# Side-chain replacements in a nanobody against a DUF779 domain-containing protein

The target, a DUF779 domain-containing protein: MMVDKVTATEATLELIEFLKKKHGNELMFHQSGGCCDNSAANCYLSGELTIGPGDEYLGAIGGCPFYMSKSQYEYWKHTQLIIDVIDGHGGTFSLEGPEGKAFHTRSRVFTDEELAELSSAKN

The starting nanobody: QLQLVESGGGLVQAGGSLRLSCTASGSVFAMGWFRQGPGKEREFVAVIWLKGGTTYYVDSVKGRFTISRDNAKNTLYLQMNSLKSEDTAVYYCAALSHDRGGGYPYWGKGTRVTVSS

Folding the sequences together gives this model.
Amino acid sequence: MMVDKVTATEATLELIEFLKKKHGNELMFHQSGGCCDNSAANCYLSGELTIGPGDEYLGAIGGCPFYMSKSQYEYWKHTQLIIDVIDGHGGTFSLEGPEGKAFHTRSRVFTDEELAELSSAKN
Amino acid sequence: QLQLVESGGGLVQAGGSLRLSCTASGSVFAMGWFRQGPGKEREFVAVIWLKGGTTYYVDSVKGRFTISRDNAKNTLYLQMNSLKSEDTAVYYCAALSHDRGGGYPYWGKGTRVTVSS
């Protein structure tokens, strides 16, 4: 069984495709700091934000790599991140902001089976 | 703490030009201009990403405004040409720095631009 650490709603996938048409296919995500319901997933052009040893790769949504800080990931590691879209202005420099939209991070707790699978895959 | 200091605002007749400046006190990876007109919410104007030099503009200013940066002076510019009355606003410099991460930009205090008919 494959367990995704991050996934996306249909609305998020549609917005990603729109942004790819406008800005090019090489987009990336970096999860901002903050609490669950107020966290923003920021969308940038790949290569503009330097990813370093303090960042954790969680997987891809819409073909775009998704990162967050390792220290923040300790808070989130027992949950699946679910990237949604709401109306709003997004993160200040996030590419969806001019569209009147905001990527928004929701979460759910992994089941015990999912957590076991994640632990096995890490070994 | 990163500080952003804007300058260059003023009163100008429609069709005229102004150049805004913003000097950052430390390292940044993106800088941009936002504006807030009377009775309106703050809106995106232009952004520059420092590593690749990529720029984006709101559609209403394309072809009239040019964002640029002097890396040696750590200074962001906005050249505003063919100004219209609807460009009247307080213009804010904003920047992203690695010390706060991508979700917590720094903001300048703003510089006022008034375009008269």

In the starting model, target Phe93 lay against binder Ala30, Phe34, Val47, Trp49, Ala94 and Leu96. The site also took in target Tyr44, Leu49 and Thr92, while target Glu48 formed hydrogen bonds with binder Gly52 and Thr54.

All structures and outcomes here were computed, and none was tested experimentally. Numbering runs sequentially along each chain, without an antibody scheme. Each step modified the incumbent, the best nanobody up to that point.

## Step 1: leucine 96 to tryptophan

Tryptophan at 96 was strongly disfavored by the calculation. Leu96 had packed against target Phe93, and the variant could not be placed reliably, perhaps because the indole was too bulky. The starting design stayed.

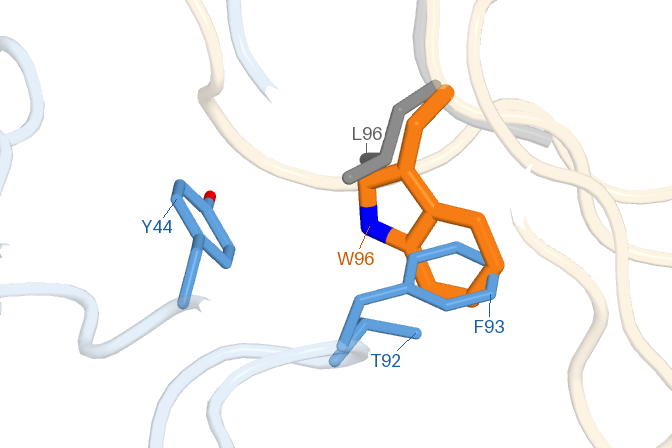
Leucine 96 (gray) to tryptophan (orange), overlaid on the earlier pose, with target Tyr44, Thr92 and Phe93 in blue. The close-ups each come from a single predicted structure, whose polar contacts are dashed; the text goes by what most predictions agree on, which may be fewer bonds.

## Step 2: glycine 32 to valine, tyrosine 56 to phenylalanine

This pair was predicted to be highly deleterious and was dropped. Binder Gly32 had grazed target Phe93, while binder Tyr56 had rested on target His23, Leu45 and Leu95. No convincing complex emerged, and the added bulk could not be separated from the lost hydroxyl.

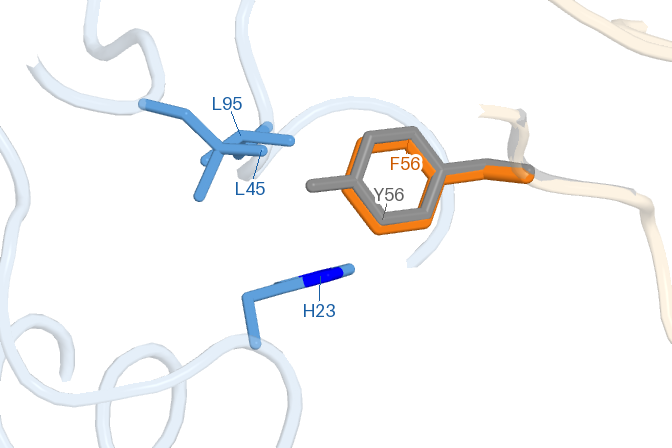
Tyrosine 56 to phenylalanine on the earlier pose, with target His23, Leu45 and Leu95.

## Step 3: glycine 32 to valine

Valine alone was also expected to hurt badly, again leaving the pose uncertain. There may be no room for a branched side chain so near target Phe93. This sufficed to account for the previous result, leaving binder Phe56 unjudged.

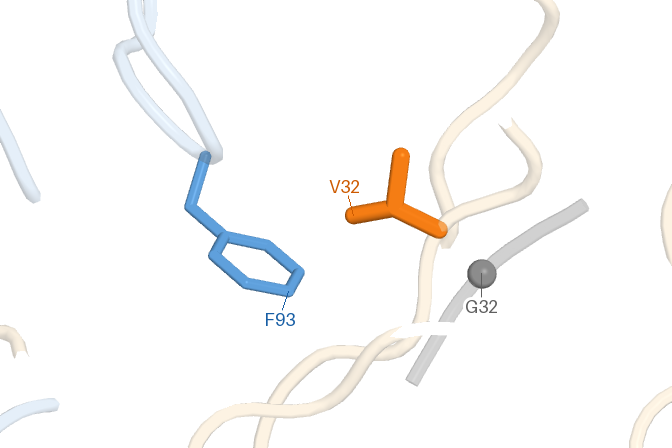
Glycine 32 to valine, beside target Phe93.

## Step 4: glycine 103 to leucine

The calculation favored leucine at 103, and this variant became the incumbent. Glycine had only brushed target Ser32 and Asn42, whereas leucine packed against target His30, Tyr44 and Leu49, plausibly burying more nonpolar surface. Among other adjustments, binder Lys51 gained a hydrogen bond to target Thr50, and binder Gly102 lost its backbone bond to target Tyr44.

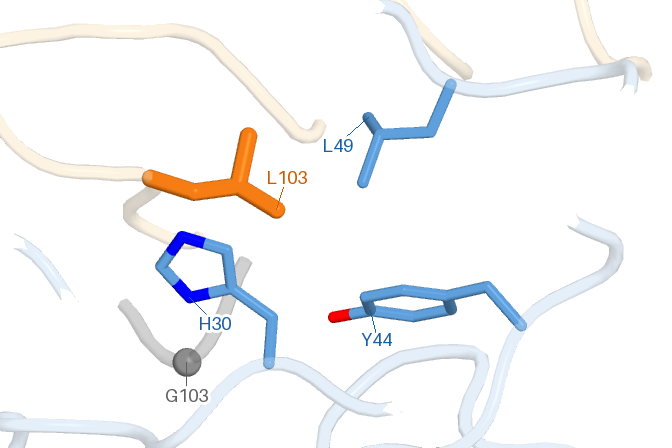
Glycine 103 to leucine on the new pose, with target His30, Tyr44 and Leu49.

## Step 5: valine 47 to leucine, leucine 96 to phenylalanine

Together these replacements were strongly disfavored and were discarded. Val47 had touched target Phe93, and Leu96 by now contacted target Tyr44, Thr92 and Phe93. The variant had no dependable pose, and either enlargement could have crowded this patch.

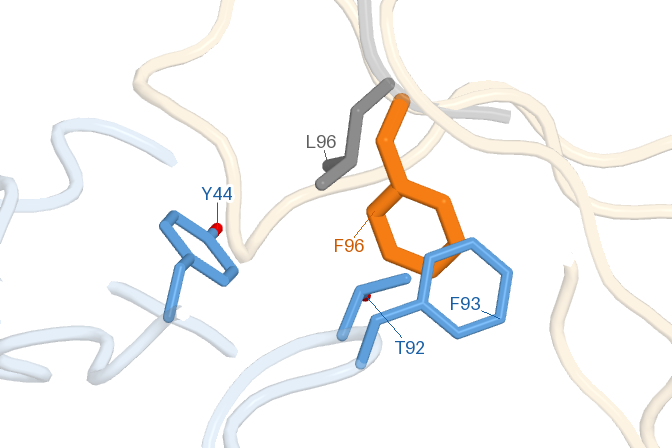
Leucine 96 to phenylalanine on the earlier pose, with target Tyr44, Thr92 and Phe93.

## Step 6: methionine 31 to aspartate

Aspartate at 31 was predicted to be severely deleterious. Met31 had scarcely reached target Phe93, so contacts did not explain why the pose became uncertain. The methionine may instead support the nanobody's own fold.

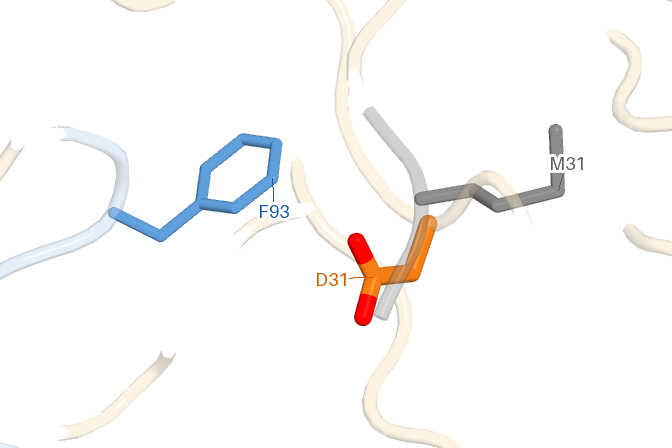
Methionine 31 to aspartate on the earlier pose, near target Phe93.

## Step 7: tryptophan 49 to aspartate

This replacement was expected to hurt greatly. Trp49 had lain against target Tyr44 and Glu48, and without it no reliable complex was found. Aspartate removed a broad aromatic face and may also have repelled the glutamate.

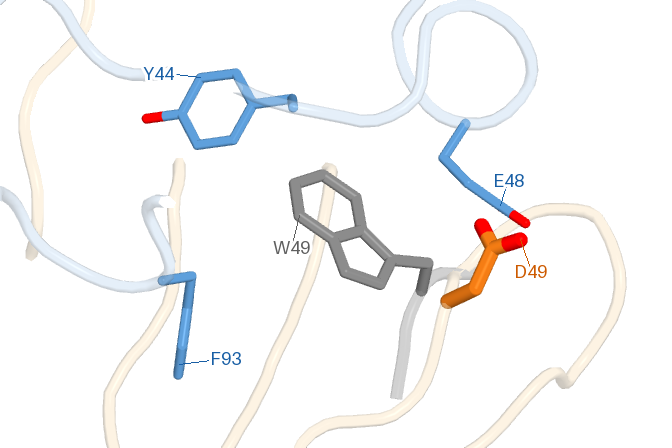
Tryptophan 49 to aspartate on the earlier pose, with target Tyr44, Glu48 and Phe93.

## Step 8: tryptophan 49 to asparagine

Asparagine was strongly disfavored too, so Trp49 stayed. Since an uncharged side chain also left the pose unresolved, lost packing against target Tyr44 and Glu48 seemed a better explanation than repulsion alone.

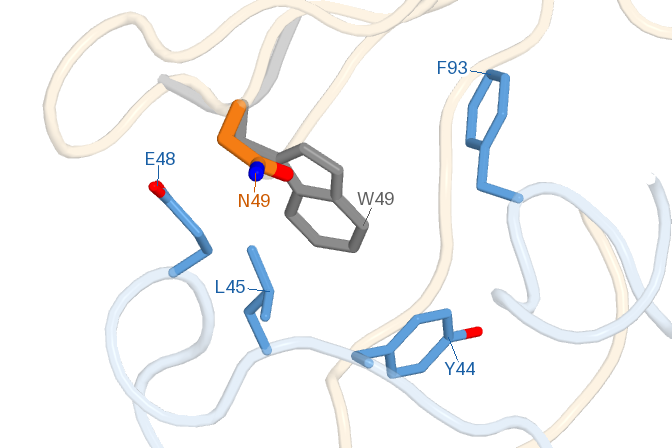
Tryptophan 49 to asparagine on the earlier pose, with target Tyr44, Leu45, Glu48 and Phe93.

## Step 9: leucine 96 to phenylalanine, serine 97 to arginine

The calculation heavily disfavored this pair and could not place it with confidence. Ser97 had made no lasting target contact, which cast suspicion on the loss of leucine's fit against target Tyr44, Thr92 and Phe93. The arginine could not be excluded, however.

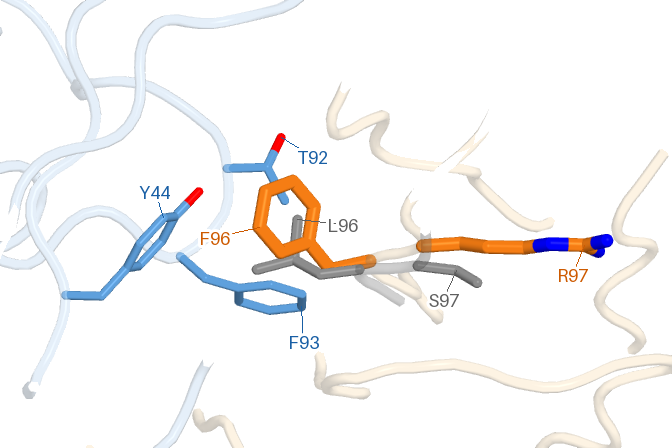
Leucine 96 to phenylalanine and serine 97 to arginine, with target Tyr44, Thr92 and Phe93.

## Step 10: alanine 95 to serine, leucine 96 to lysine

These replacements were predicted to be deleterious and were not kept. Serine, like alanine, only skimmed target Phe93. Lysine retained packing with target Tyr44 and Phe93 and hydrogen-bonded to the tyrosine, but lost target Thr92. The pose shifted, and binder Phe34 came away from target Thr92 and Phe93, losses that new contacts apparently did not repay.

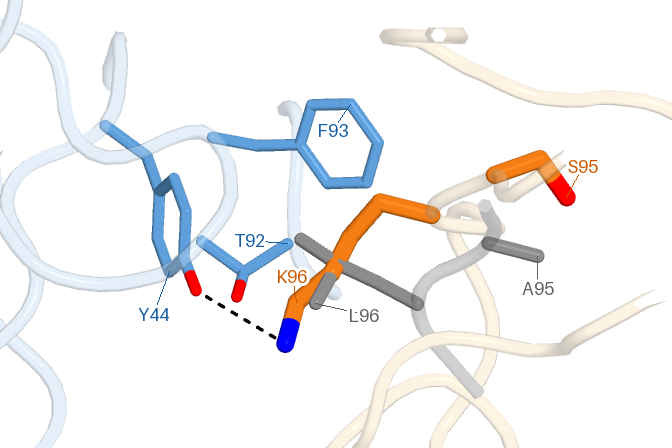
Leucine 96 to lysine and alanine 95 to serine, with target Tyr44, Thr92 and Phe93.

## Step 11: glycine 52 to proline, leucine 103 to isoleucine

This combination was expected to hurt, and the incumbent stood. Proline, which has no amide hydrogen, traded glycine's backbone hydrogen bond to target Glu48 for packing. Isoleucine kept target His30 and Leu49 but lost Tyr44, and binder Lys51 lost its bond to target Thr50. Either replacement could have been responsible.

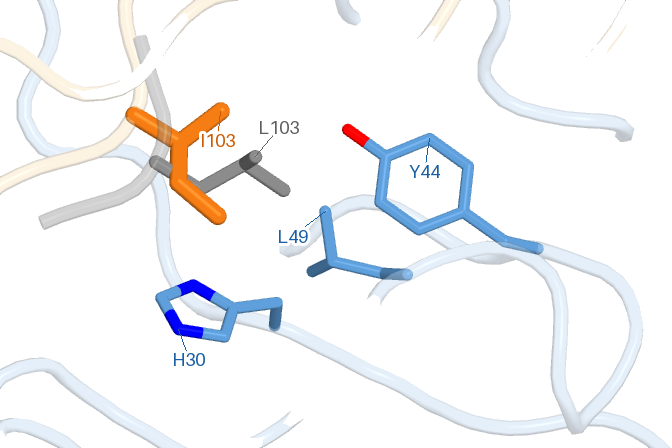
Leucine 103 to isoleucine, with target His30, Tyr44 and Leu49.

## Step 12: methionine 31 to aspartate, leucine 96 to phenylalanine

The pair was strongly disfavored by the calculation. Both original residues had bordered target Phe93, and no trustworthy pose remained. Binder Asp31 had done as much alone, so this said little about the phenylalanine.

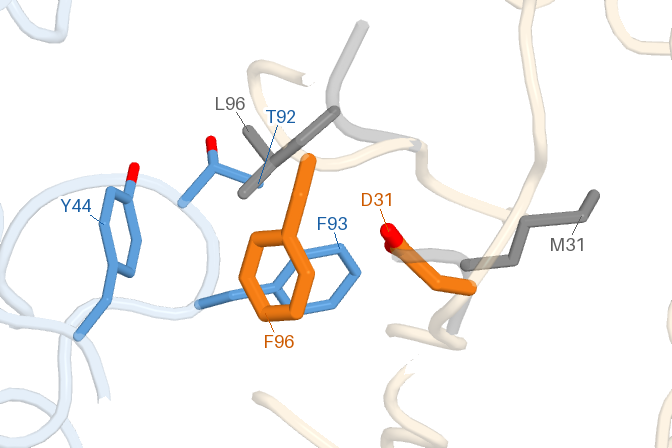
Leucine 96 to phenylalanine and methionine 31 to aspartate on the earlier pose, with target Tyr44, Thr92 and Phe93.

## Step 13: histidine 98 to arginine

Arginine at 98 was predicted to be beneficial and joined Leu103 in the incumbent. Histidine had found no steady partner, whereas arginine formed a salt bridge with target Asp55 and a hydrogen bond to the backbone of target Thr50. Its longer reach and positive charge probably suited this polar spot.

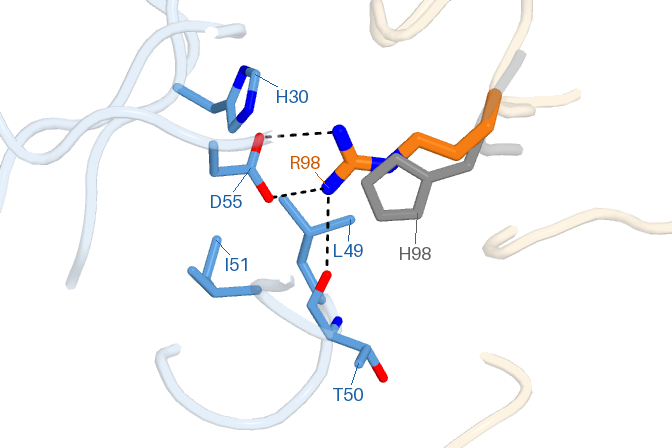
Histidine 98 to arginine, with target His30, Leu49, Thr50, Ile51 and Asp55.

## Step 14: glycine 52 to histidine, glycine 102 to leucine

Together these were expected to help, and both were carried forward. Where Gly52 had offered target Glu48 a backbone hydrogen bond, histidine both bonded to it and packed against it. Gly102 had grazed target Ser69, while leucine leaned on target Gln72. Binder Trp49 also gained contact with target Leu49. The benefit could not be assigned to either replacement alone.

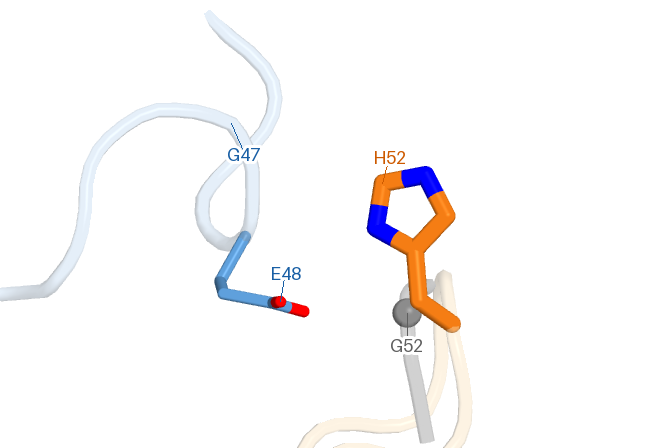
Glycine 52 to histidine, beside target Gly47 and Glu48.

## Step 15: phenylalanine 29 to glutamine

Glutamine at 29 was predicted to be neutral, so Phe29 remained. It preserved the packing against target Leu49 and added a hydrogen bond to the backbone of target Thr50. That bond may merely have offset the loss of the ring.

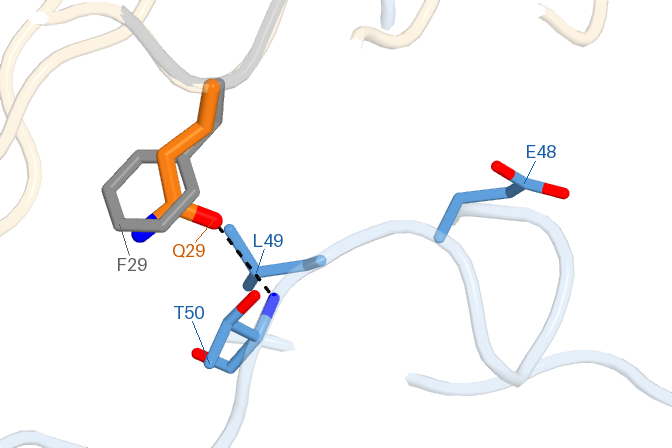
Phenylalanine 29 to glutamine, with target Glu48, Leu49 and Thr50.

## Step 16: lysine 51 to arginine

The calculation was indifferent to arginine at 51, and lysine was retained. Lys51 by now only brushed target Gly47, Glu48 and Thr50. Arginine hydrogen-bonded to the backbone of target Gly47, perhaps gaining little over a bond to water.

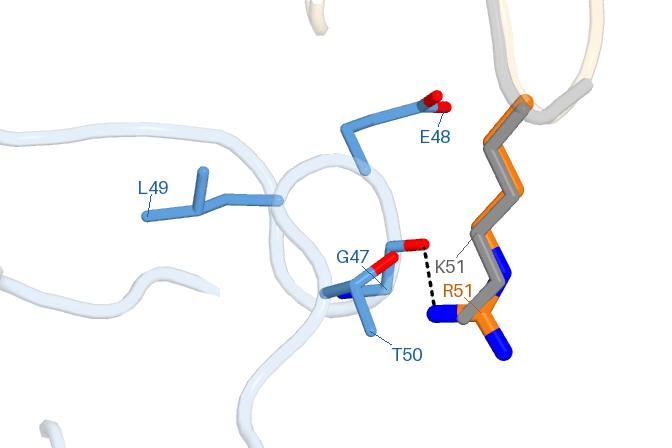
Lysine 51 to arginine, with target Gly47, Glu48, Leu49 and Thr50.

## Step 17: lysine 51 to aspartate

Aspartate at the same position was disfavored. It held none of lysine's light contacts steadily, and binder His52 lost both its bond and its packing with target Glu48. Repulsion from that glutamate would fit, given that both positive residues were tolerated.

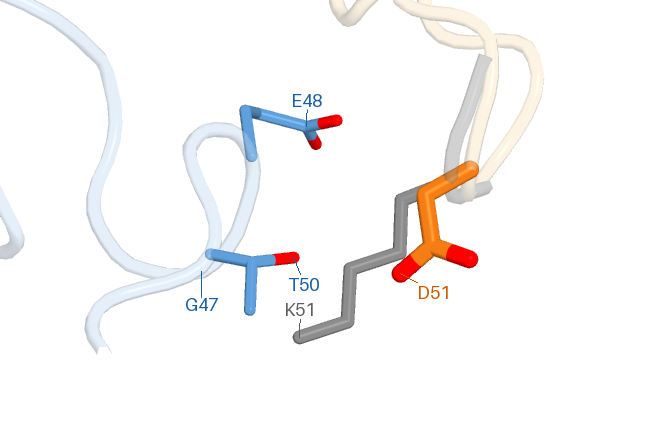
Lysine 51 to aspartate, with target Gly47, Glu48 and Thr50.

## Step 18: alanine 94 to methionine

Methionine at 94 was expected to hurt and was set aside. It added target Thr92 to alanine's contact with target Phe93, but binder Trp107 lost that threonine and binder Leu103 lost target Tyr44. The longer side chain seemed to gain contact at the expense of others.

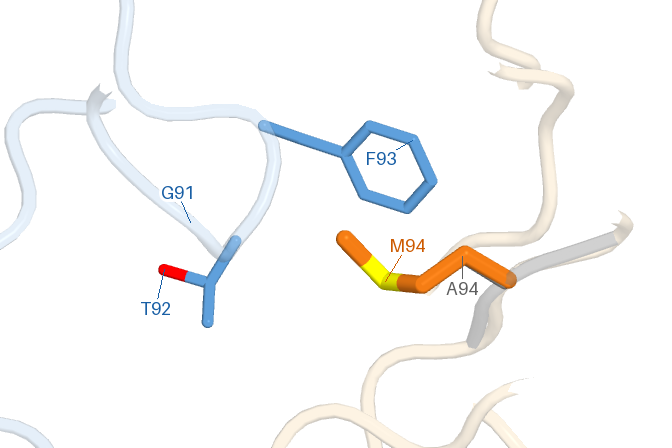
Alanine 94 to methionine, with target Gly91, Thr92 and Phe93.

## Step 19: leucine 103 to phenylalanine, tyrosine 104 to glycine

This pair was predicted to be highly deleterious. Leu103 had packed against target His30, Tyr44 and Leu49, binder Tyr104 had covered target Gly33 and Gly34, and both had hydrogen-bonded to the backbone of target Gly33. Neither new residue kept a stable contact, and binder Leu102 left target Gln72. This stretch of loop appeared to disengage, though either replacement could have caused that.

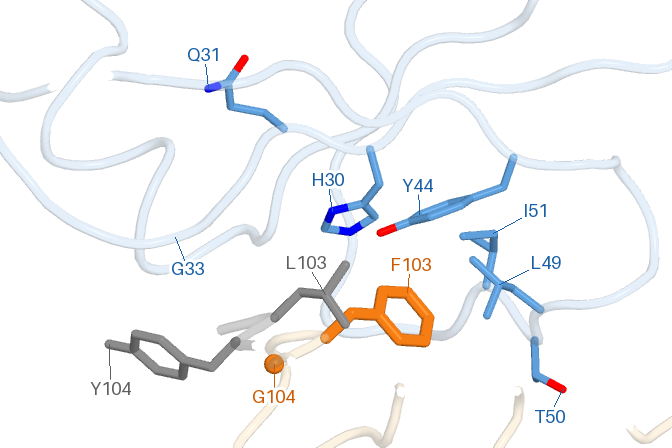
Leucine 103 to phenylalanine and tyrosine 104 to glycine, with target residues including His30, Gly33, Tyr44 and Leu49.

## The resulting design and the target's preferences

The best design carried glycine 52 to histidine, histidine 98 to arginine, glycine 102 to leucine and glycine 103 to leucine. The calculation favored it strongly over the start and modelled its interface confidently.

Its sequence: QLQLVESGGGLVQAGGSLRLSCTASGSVFAMGWFRQGPGKEREFVAVIWLKHGTTYYVDSVKGRFTISRDNAKNTLYLQMNSLKSEDTAVYYCAALSRDRGLLYPYWGKGTRVTVSS

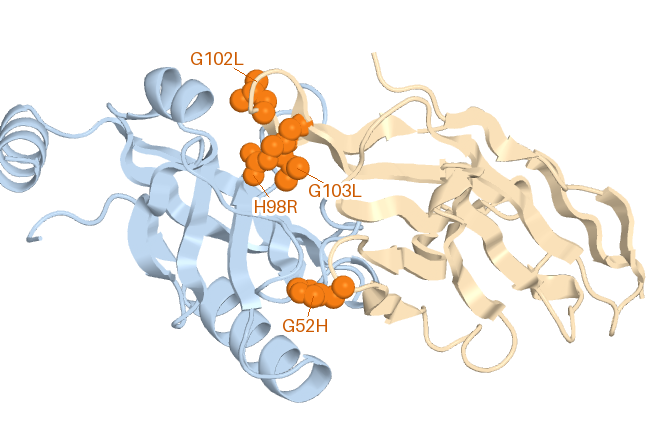
The final complex, with the target pale blue, the binder pale orange and the side chains that differ from the start as orange spheres.

The predictions favored a close nonpolar fit around target Phe93 and Thr92, supplied by binder residues including Phe34, Val47, Ala94 and Leu96. They preferred small residues at binder positions 32 and 94, methionine at 31, and leucine at 96, although only tryptophan was tried there alone. Against target Tyr44 and Leu49, they favored the broad ring of binder Trp49 and a leucine at 103.

Around that core, the preferred binder had Arg98 reaching target Asp55, Tyr104 over target Gly33 and Gly34, and, as a pair, His52 and Leu102 meeting target Glu48 and Gln72. Binder position 29 accepted glutamine and 51 accepted arginine, but their extra hydrogen bonds brought no predicted gain. The predictions argued against added bulk around target Phe93, small polar residues at binder position 49, aspartate at 31 or 51, and giving up Leu103 and Tyr104 together.